# Nanobody variants against a Streptomyces globin

Target, a globin from Streptomyces: MGRTQNATEDVSADGRDSRPVDVETMRATVRRLLSASAPPEAAELETLTQLLRGHIAVLIPEVQAAADAMPEDDIPRYCALACIGEAHRKVGIDAGPGLPNQLAHARRLARVVNALVDHHESLG

Starting nanobody, numbered sequentially like the target: DVQLVESGGGLVQAGGSLRLSCAASGFLLDDYPMYWGRQAPGKGREWVSGIHPEIGFSAYASSVKGRFTISRDNAKNTLYLQMNNLKPEDTALYYCVKVRRGSSRPPGSGDRNYYWGQGTQVTVSS

Co-folded model of the target and the binder:
Amino acid sequence: MGRTQNATEDVSADGRDSRPVDVETMRATVRRLLSASAPPEAAELETLTQLLRGHIAVLIPEVQAAADAMPEDDIPRYCALACIGEAHRKVGIDAGPGLPNQLAHARRLARVVNALVDHHESLG
Amino acid sequence: DVQLVESGGGLVQAGGSLRLSCAASGFLLDDYPMYWGRQAPGKGREWVSGIHPEIGFSAYASSVKGRFTISRDNAKNTLYLQMNNLKPEDTALYYCVKVRRGSSRPPGSGDRNYYWGQGTQVTVSS
Repeated sequence: MGRTQNATEDVSADGRDSRPVDVETMRATVRRLLSASAPPEAAELETLTQLLRGHIAVLIPEVQAAADAMPEDDIPRYCALACIGEAHRKVGIDAGPGLPNQLAHARRLARVVNALVDHHESLG
Repeated sequence: DVQLVESGGGLVQAGGSLRLSCAASGFLLDDYPMYWGRQAPGKGREWVSGIHPEIGFSAYASSVKGRFTISRDNAKNTLYLQMNNLKPEDTALYYCVKVRRGSSRPPGSGDRNYYWGQGTQVTVSS
């Protein structure tokens, strides 16, 4: 068995044409939780929650770097930094027992991912 | 489809107040980071204030902090800027600004990632 199922899917010869963040995948994860008519079952919900945590972990340093490159008194910079702080706080909160609490937590993480992607796309 | 229509500008004496409105259509204000920007005569655009949908956070340029207040009314899908203690340097064309999604440009594209409204003129006489 291949110990890595990774396949470096982005094999572009020129790295400048590759995005460092896969926005489409992240937005798709968000839509599964915020737009789908049927809520996920417990096993899928756990998988989605881990995907969202991974998306947040990827996004925070990217948004931070973009914000750090902006002028000190830049308003989108302040909003992006505040969003990062909220992301850290929400990732650190336990969901609580039961599927309804777990779903609510996952949806809050999804909204954070959506906001971080907005900052990633708008700042750079 | 997306429209941002600013209003409430006008001529006011220094020390006066105005309230700007931005009627949004084609999207829900509560789904996006929203901003006010302005452009003074002969100068570049500058950010004035921003409001974040997820955290209730509002940010202000140092030049307006304590004098301006950004807010929104989601039922009316309208963004506001309350401007108090106006100064001649606040004279500018004021814009409502929305984050654009789905940009095909590489990261670092700057202001091209925003929708700017038509603007409303604020003129503060000394």

All structures and binding changes here were predicted by a model, and none was measured.

## 1. Gly56→Ser

Binder Gly56, in CDR2, had no stable contact with the target. The prediction classed Gly56→Ser as affinity-enhancing, and the variant became the working design. Serine made no stable contact either, so the contacts did not explain the gain.

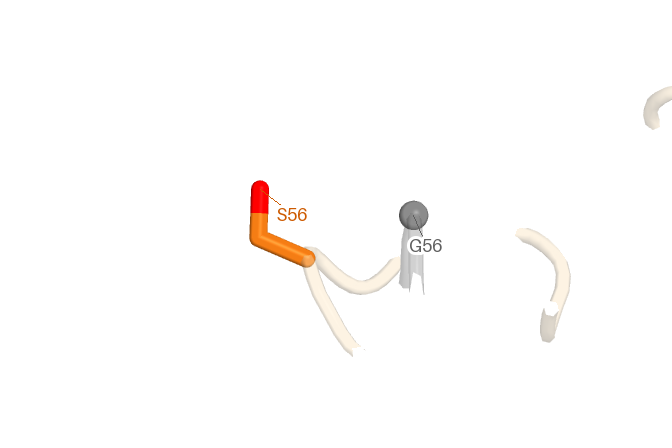
Gly56→Ser, with the old side chain gray and the new one orange; target residues, blue in close-ups, are too distant to be drawn here. Here and below, any dashes link polar atoms that lie close in one sampled model; the text follows the consensus of the predictions, so the two can differ.

## 2. Tyr35→Arg

Binder Tyr35, in CDR1, rested against target Ile75, Pro76 and Cys79. With Tyr35→Arg, predicted binding came out far weaker than for the working design, which was retained. The model could not place the variant reliably. A flexible, charged side chain was probably a poor substitute for a ring on this nonpolar patch.

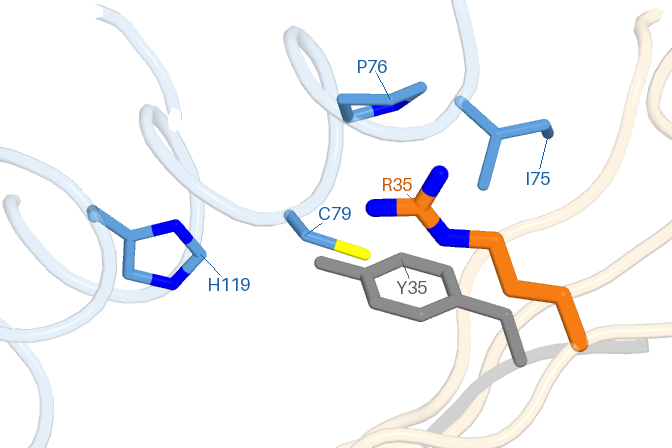
Tyr35→Arg with target Ile75, Pro76, Cys79 and His119.

## 3. Glu54→Asp/Arg100→Leu/Gly102→Pro

Binder Glu54, in CDR2, formed salt bridges with target Lys90 and Arg111. In CDR3, Arg100 had no stable contact and Gly102 grazed target Glu121. Together, the mutations were a large setback for predicted binding and were dropped.

Asp54 still touched Arg111 but lost the salt bridges, and Leu100 stayed out of contact. Pro102 packed against Glu121, and binder Ile55 picked up target Cys83. Aspartate may have been too short to pair with the basic residues, though altered CDR3 geometry could also have been responsible.

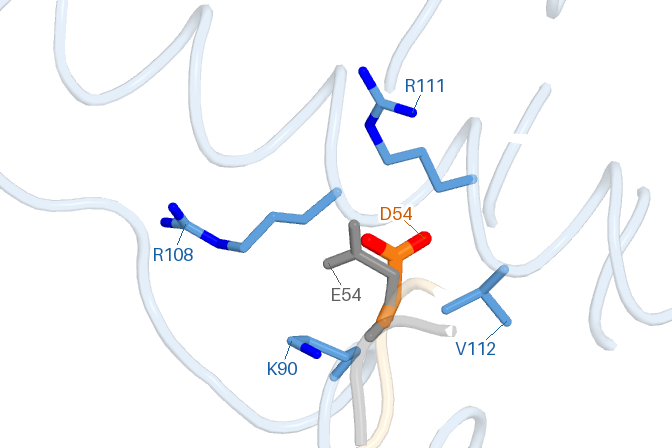
Glu54→Asp with target Lys90, Arg108, Arg111 and Val112.

## 4. Phe57→Arg

Binder Phe57, in CDR2, lay against target Tyr78, Cys79 and Ala82. Phe57→Arg sharply weakened modelled binding and was not kept. Arginine retained only Tyr78. Binder His52 also lost target Cys79, while binder Asn113 gained a hydrogen bond to the backbone of target Glu121. Arginine likely covered this hydrophobic helix face less well than the phenyl ring.

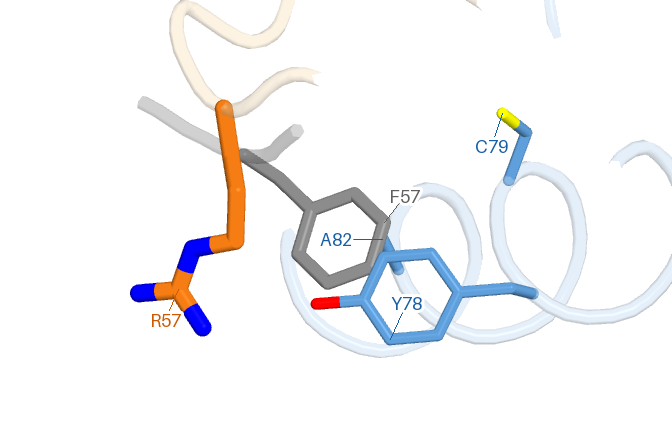
Phe57→Arg with target Tyr78, Cys79 and Ala82.

## 5. Phe57→Trp

The same phenylalanine, on target Tyr78, Cys79 and Ala82, was exchanged for a larger aromatic. The model classed this variant as strongly affinity-reducing, so Phe57 stayed. Tryptophan kept Cys79 and Ala82 but lost Tyr78, and the Asn113 bond to the target Glu121 backbone reappeared. Neither replacement covered the whole patch, suggesting that shape mattered as well as hydrophobicity.

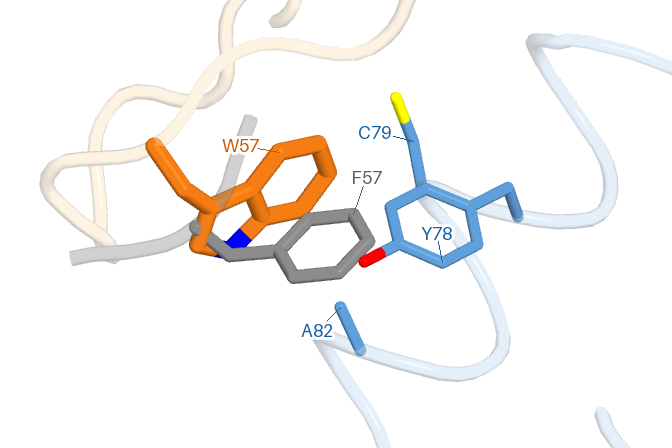
Phe57→Trp with target Tyr78, Cys79 and Ala82.

## 6. Pro33→Thr

Binder Pro33, in CDR1, touched target Asp118 and His119. With Pro33→Thr, computed binding came out stronger, and the mutation joined Ser56 in the working design. Threonine packed against target Cys79 instead, while binder His52 lost both its Cys79 contact and its hydrogen bond to target His119. Removing proline's backbone constraint may have let the loop settle better, but the contacts alone gave no clear explanation.

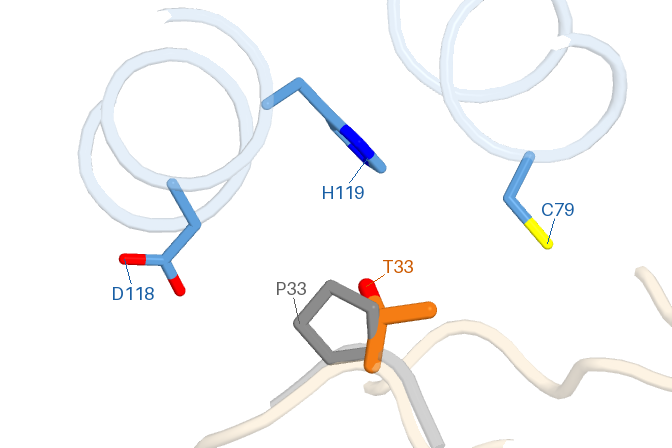
Pro33→Thr with target Cys79, Asp118 and His119.

## 7. Gly50→Trp/Ile55→Ala/Ala59→Ile

In the binder's CDR2, Gly50 brushed target Ile75 and Cys79, Ile55 contacted Ala82 and Glu86, and Ala59 sat against Ile75 and Tyr78. This combination was a major predicted setback and was discarded. No dependable binding arrangement emerged. Added bulk at positions 50 and 59 may have crowded the target helix, although neither mutation was tested alone.

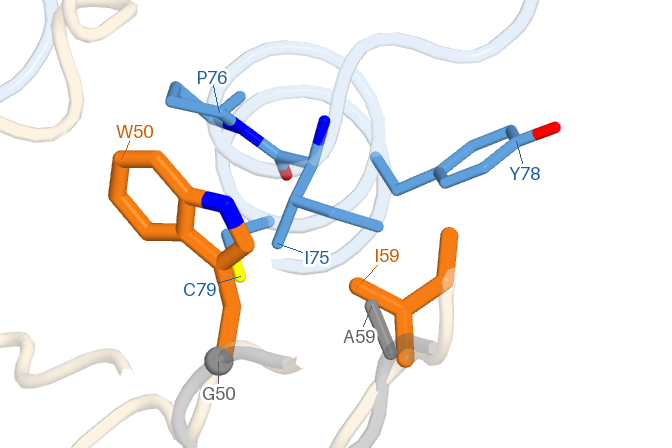
Ala59→Ile and Gly50→Trp, overlaid on the earlier design's pose, with target Ile75, Pro76, Tyr78 and Cys79.

## 8. Ile55→Asp

Binder Ile55, which touched target Ala82 and Glu86, was mutated on its own. Ile55→Asp left predicted binding about as it was, and the working design kept isoleucine. Aspartate had no lasting target contact. Binder His52 gained a hydrogen bond to Glu86, while binder Glu54 came near that same negative charge. Either these effects offset the lost packing, or Ile55 had contributed little.

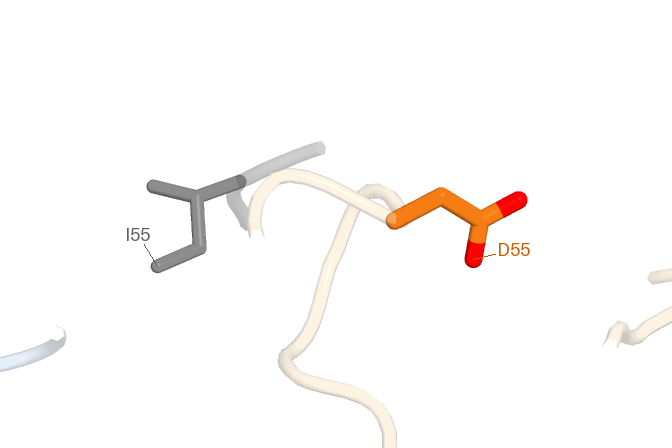
Ile55→Asp, with the old binder overlaid on the new pose and no target residue near enough to draw.

## 9. Tyr35→Ser/Ile55→Met/Val99→Lys

Binder Tyr35 contacted target Ile75 and Pro76, Ile55 met Ala82 and Glu86, and Val99, in CDR3, lay against Asp118 and Ser122. The variant was classed as strongly affinity-reducing in the prediction and was set aside. Its placement on the target was uncertain. Losing the tyrosine ring was a plausible cause, but the effects of Met55 and Lys99 could not be separated from it.

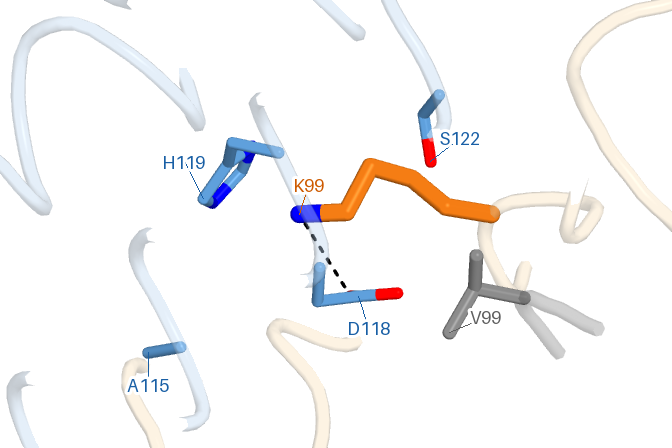
Val99→Lys with target Ala115, Asp118, His119 and Ser122.

## 10. Tyr32→Trp

Binder Tyr32, in CDR1, made only glancing contact with target Asp118. With Tyr32→Trp, modelled binding came out weaker than for the working design, so tyrosine stayed. Tryptophan packed more fully against Asp118. Covering a carboxylate with a largely nonpolar ring may have cost more in lost hydration than the packing returned.

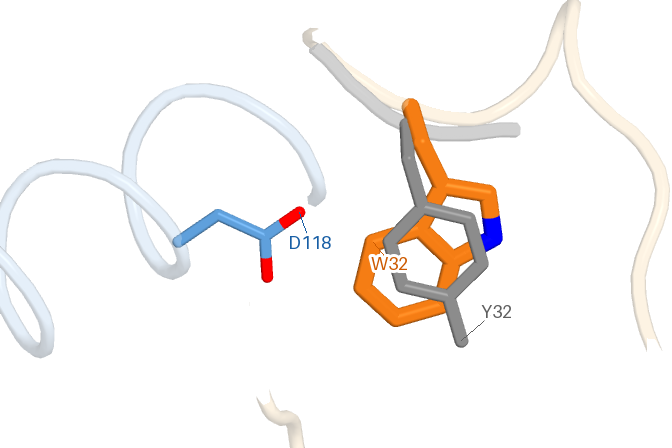
Tyr32→Trp with target Asp118.

## 11. Tyr32→Thr/Tyr35→Glu/Ala59→Pro

Binder Tyr32 skimmed target Asp118, Tyr35 rested on Ile75 and Pro76, and Ala59 touched Ile75 and Tyr78. Introduced together, the mutations were a severe setback for computed binding and were not adopted. The model found no convincing complex. Glutamate would have put a charge on nonpolar surface, and proline could have distorted the backbone at 59, but no single cause was isolated.

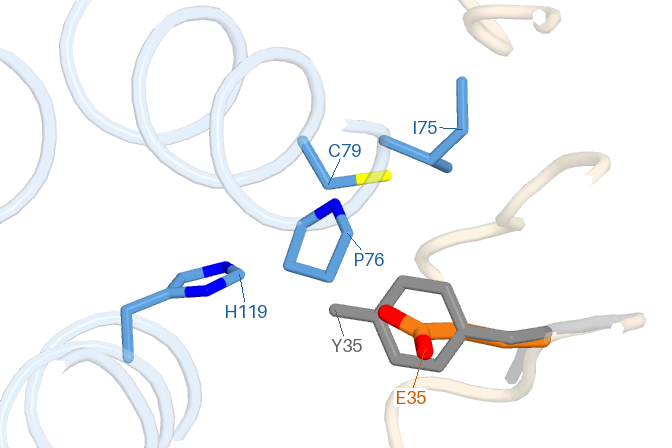
Tyr35→Glu, overlaid on the earlier design's pose, with target Ile75, Pro76, Cys79 and His119.

## 12. Tyr35→Asn

Binder Tyr35, on target Ile75 and Pro76, was replaced by a small, neutral amide. Tyr35→Asn greatly weakened predicted binding and was rejected. The variant could not be positioned with confidence. Since an uncharged replacement fared poorly too, the likely common problem was loss of the ring's broad packing surface.

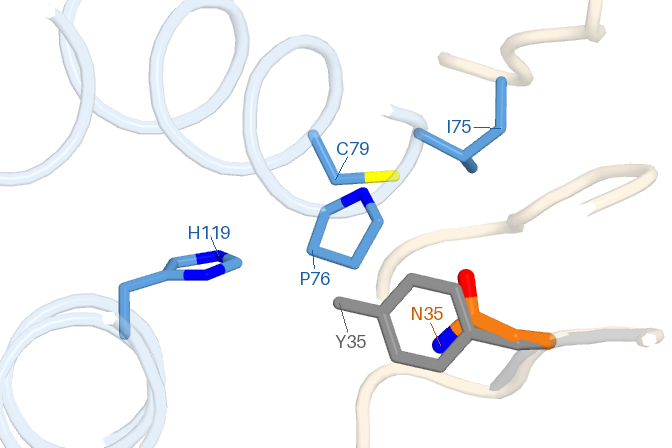
Tyr35→Asn, overlaid on the earlier design's pose, with target Ile75, Pro76, Cys79 and His119.

## 13. Leu28→Thr/His52→Ile/Ile55→Gly

Binder Leu28, in CDR1, had no stable target contact. In CDR2, His52 touched target Cys83, and Ile55 touched Ala82 and Glu86. The model classed the combination as affinity-enhancing, and all three mutations entered the working design.

Ile52 packed against target Cys79, Ala82 and Cys83, while Thr28 and Gly55 stayed out of contact. Binder Asp31 gained packing with target Leu34 and a hydrogen bond from its backbone to target Asn114, and binder Thr33 hydrogen-bonded to target His119. A branched hydrocarbon plausibly suited the cysteine and alanine patch better than histidine, but no variant isolated its contribution.

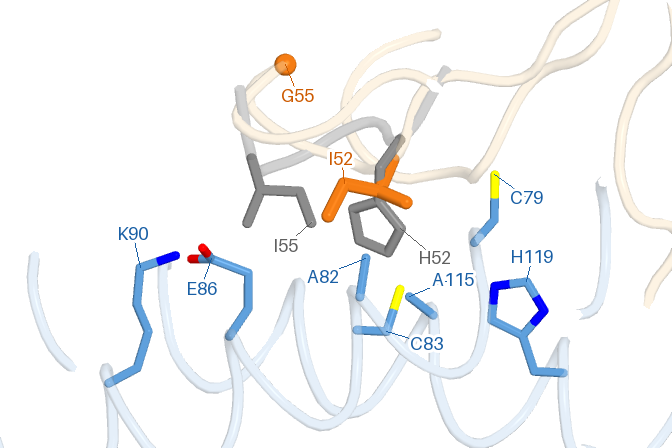
His52→Ile and Ile55→Gly with target Cys79, Ala82, Cys83, Glu86 and nearby residues.

## 14. Tyr114→Asn

Binder Tyr114, in CDR3, leaned on target Ser122. With Tyr114→Asn, predicted binding came out much weaker, and the working design stood. Asparagine lost that contact, and neighboring Asn113 lost both its packing and its hydrogen bond to the Ser122 backbone. Binder Asp31 also left target Leu34. The ring may therefore have helped hold CDR3 against the end of the target helix.

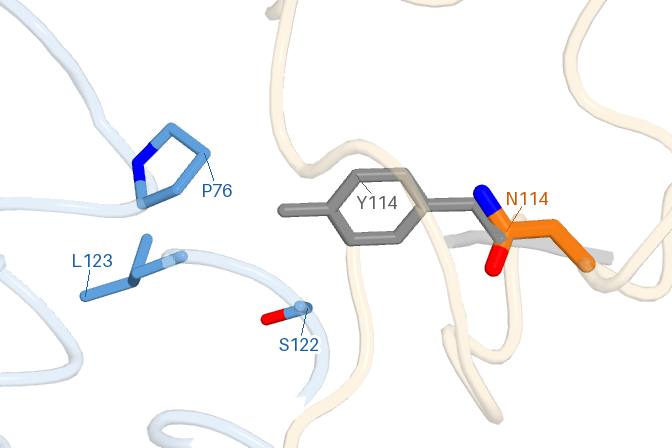
Tyr114→Asn with target Pro76, Ser122 and Leu123.

## 15. Tyr35→Asp/Arg101→Ile/Tyr114→His

Binder Tyr35 covered target Ile75, Pro76 and Cys79. In CDR3, Arg101 lay against target Arg27 despite their like charges, and Tyr114 touched Ser122. The set was a large setback for modelled binding and was not carried forward. No reliable complex was obtained. Any benefit from relieving the arginine repulsion could have been masked by replacing the tyrosines.

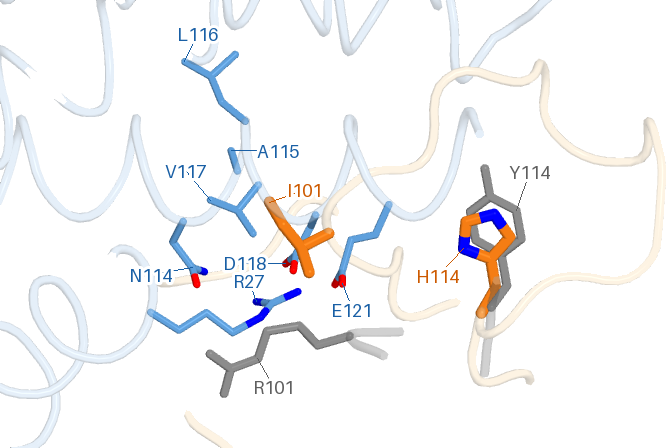
Arg101→Ile and Tyr114→His, overlaid on the earlier design's pose, with target Arg27, Asn114, Asp118, Glu121 and nearby residues.

## 16. Tyr35→Asn

This mutation was repeated in the updated working design, where binder Tyr35 contacted target Ile75, Pro76 and Cys79. It again weakened computed binding drastically, and tyrosine was retained. The model could not settle on a placement, suggesting that the remodelled CDR2 had not made the ring dispensable.

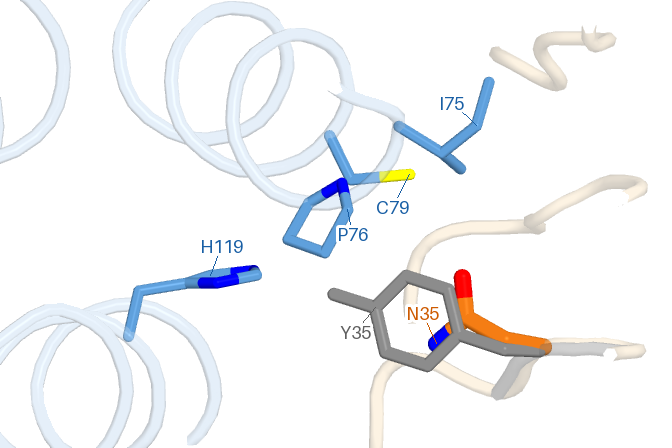
Tyr35→Asn, overlaid on the earlier design's pose, with target Ile75, Pro76, Cys79 and His119.

## What the predictions favored

The best design came from variant 13 and carried Leu28→Thr/Pro33→Thr/His52→Ile/Ile55→Gly/Gly56→Ser. Its interface was confidently modelled, and its predicted binding was far better than the starting nanobody's.

Final sequence: DVQLVESGGGLVQAGGSLRLSCAASGFTLDDYTMYWGRQAPGKGREWVSGIIPEGSFSAYASSVKGRFTISRDNAKNTLYLQMNNLKPEDTALYYCVKVRRGSSRPPGSGDRNYYWGQGTQVTVSS

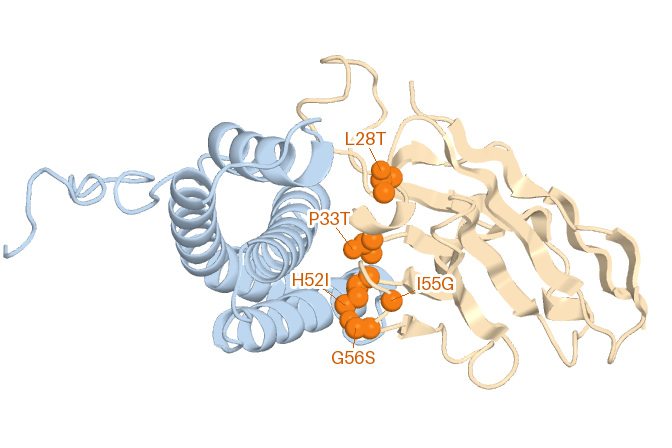
The whole final complex, with the target pale blue, the binder pale orange and side chains differing from the start as orange spheres.

The predictions favored close-fitting nonpolar cover of the target helix from Ile75 to Cys83. Binder Tyr35 and framework Trp47 lay over Ile75 and Pro76, Phe57 over Tyr78 and Ala82, and small Ala59 beside Ile75 and Tyr78. Aliphatic Ile52 covered Cys79, Ala82 and Cys83, although it arrived with other mutations. Threonine was preferred to proline at binder position 33, where it ultimately touched target Cys79 and hydrogen-bonded to His119. Position 55 appeared not to need a large side chain.

Around this core, the favored design met the target's basic residues with acids: Glu54 paired with Lys90 and Arg111, and Asp31 with Arg111. Near the target's C-terminus, binder Val99, Asn113 and Tyr114 gathered at Ser122, with the tyrosine ring apparently supporting the arrangement.

The predictions argued against trading binder Tyr35 or Tyr114 for small polar residues, putting charge at 35 or 57, and using tryptophan at 32 or 57. Shortening Glu54 and enlarging Gly50 or Ala59 were also suspect, though each was tried only in combination.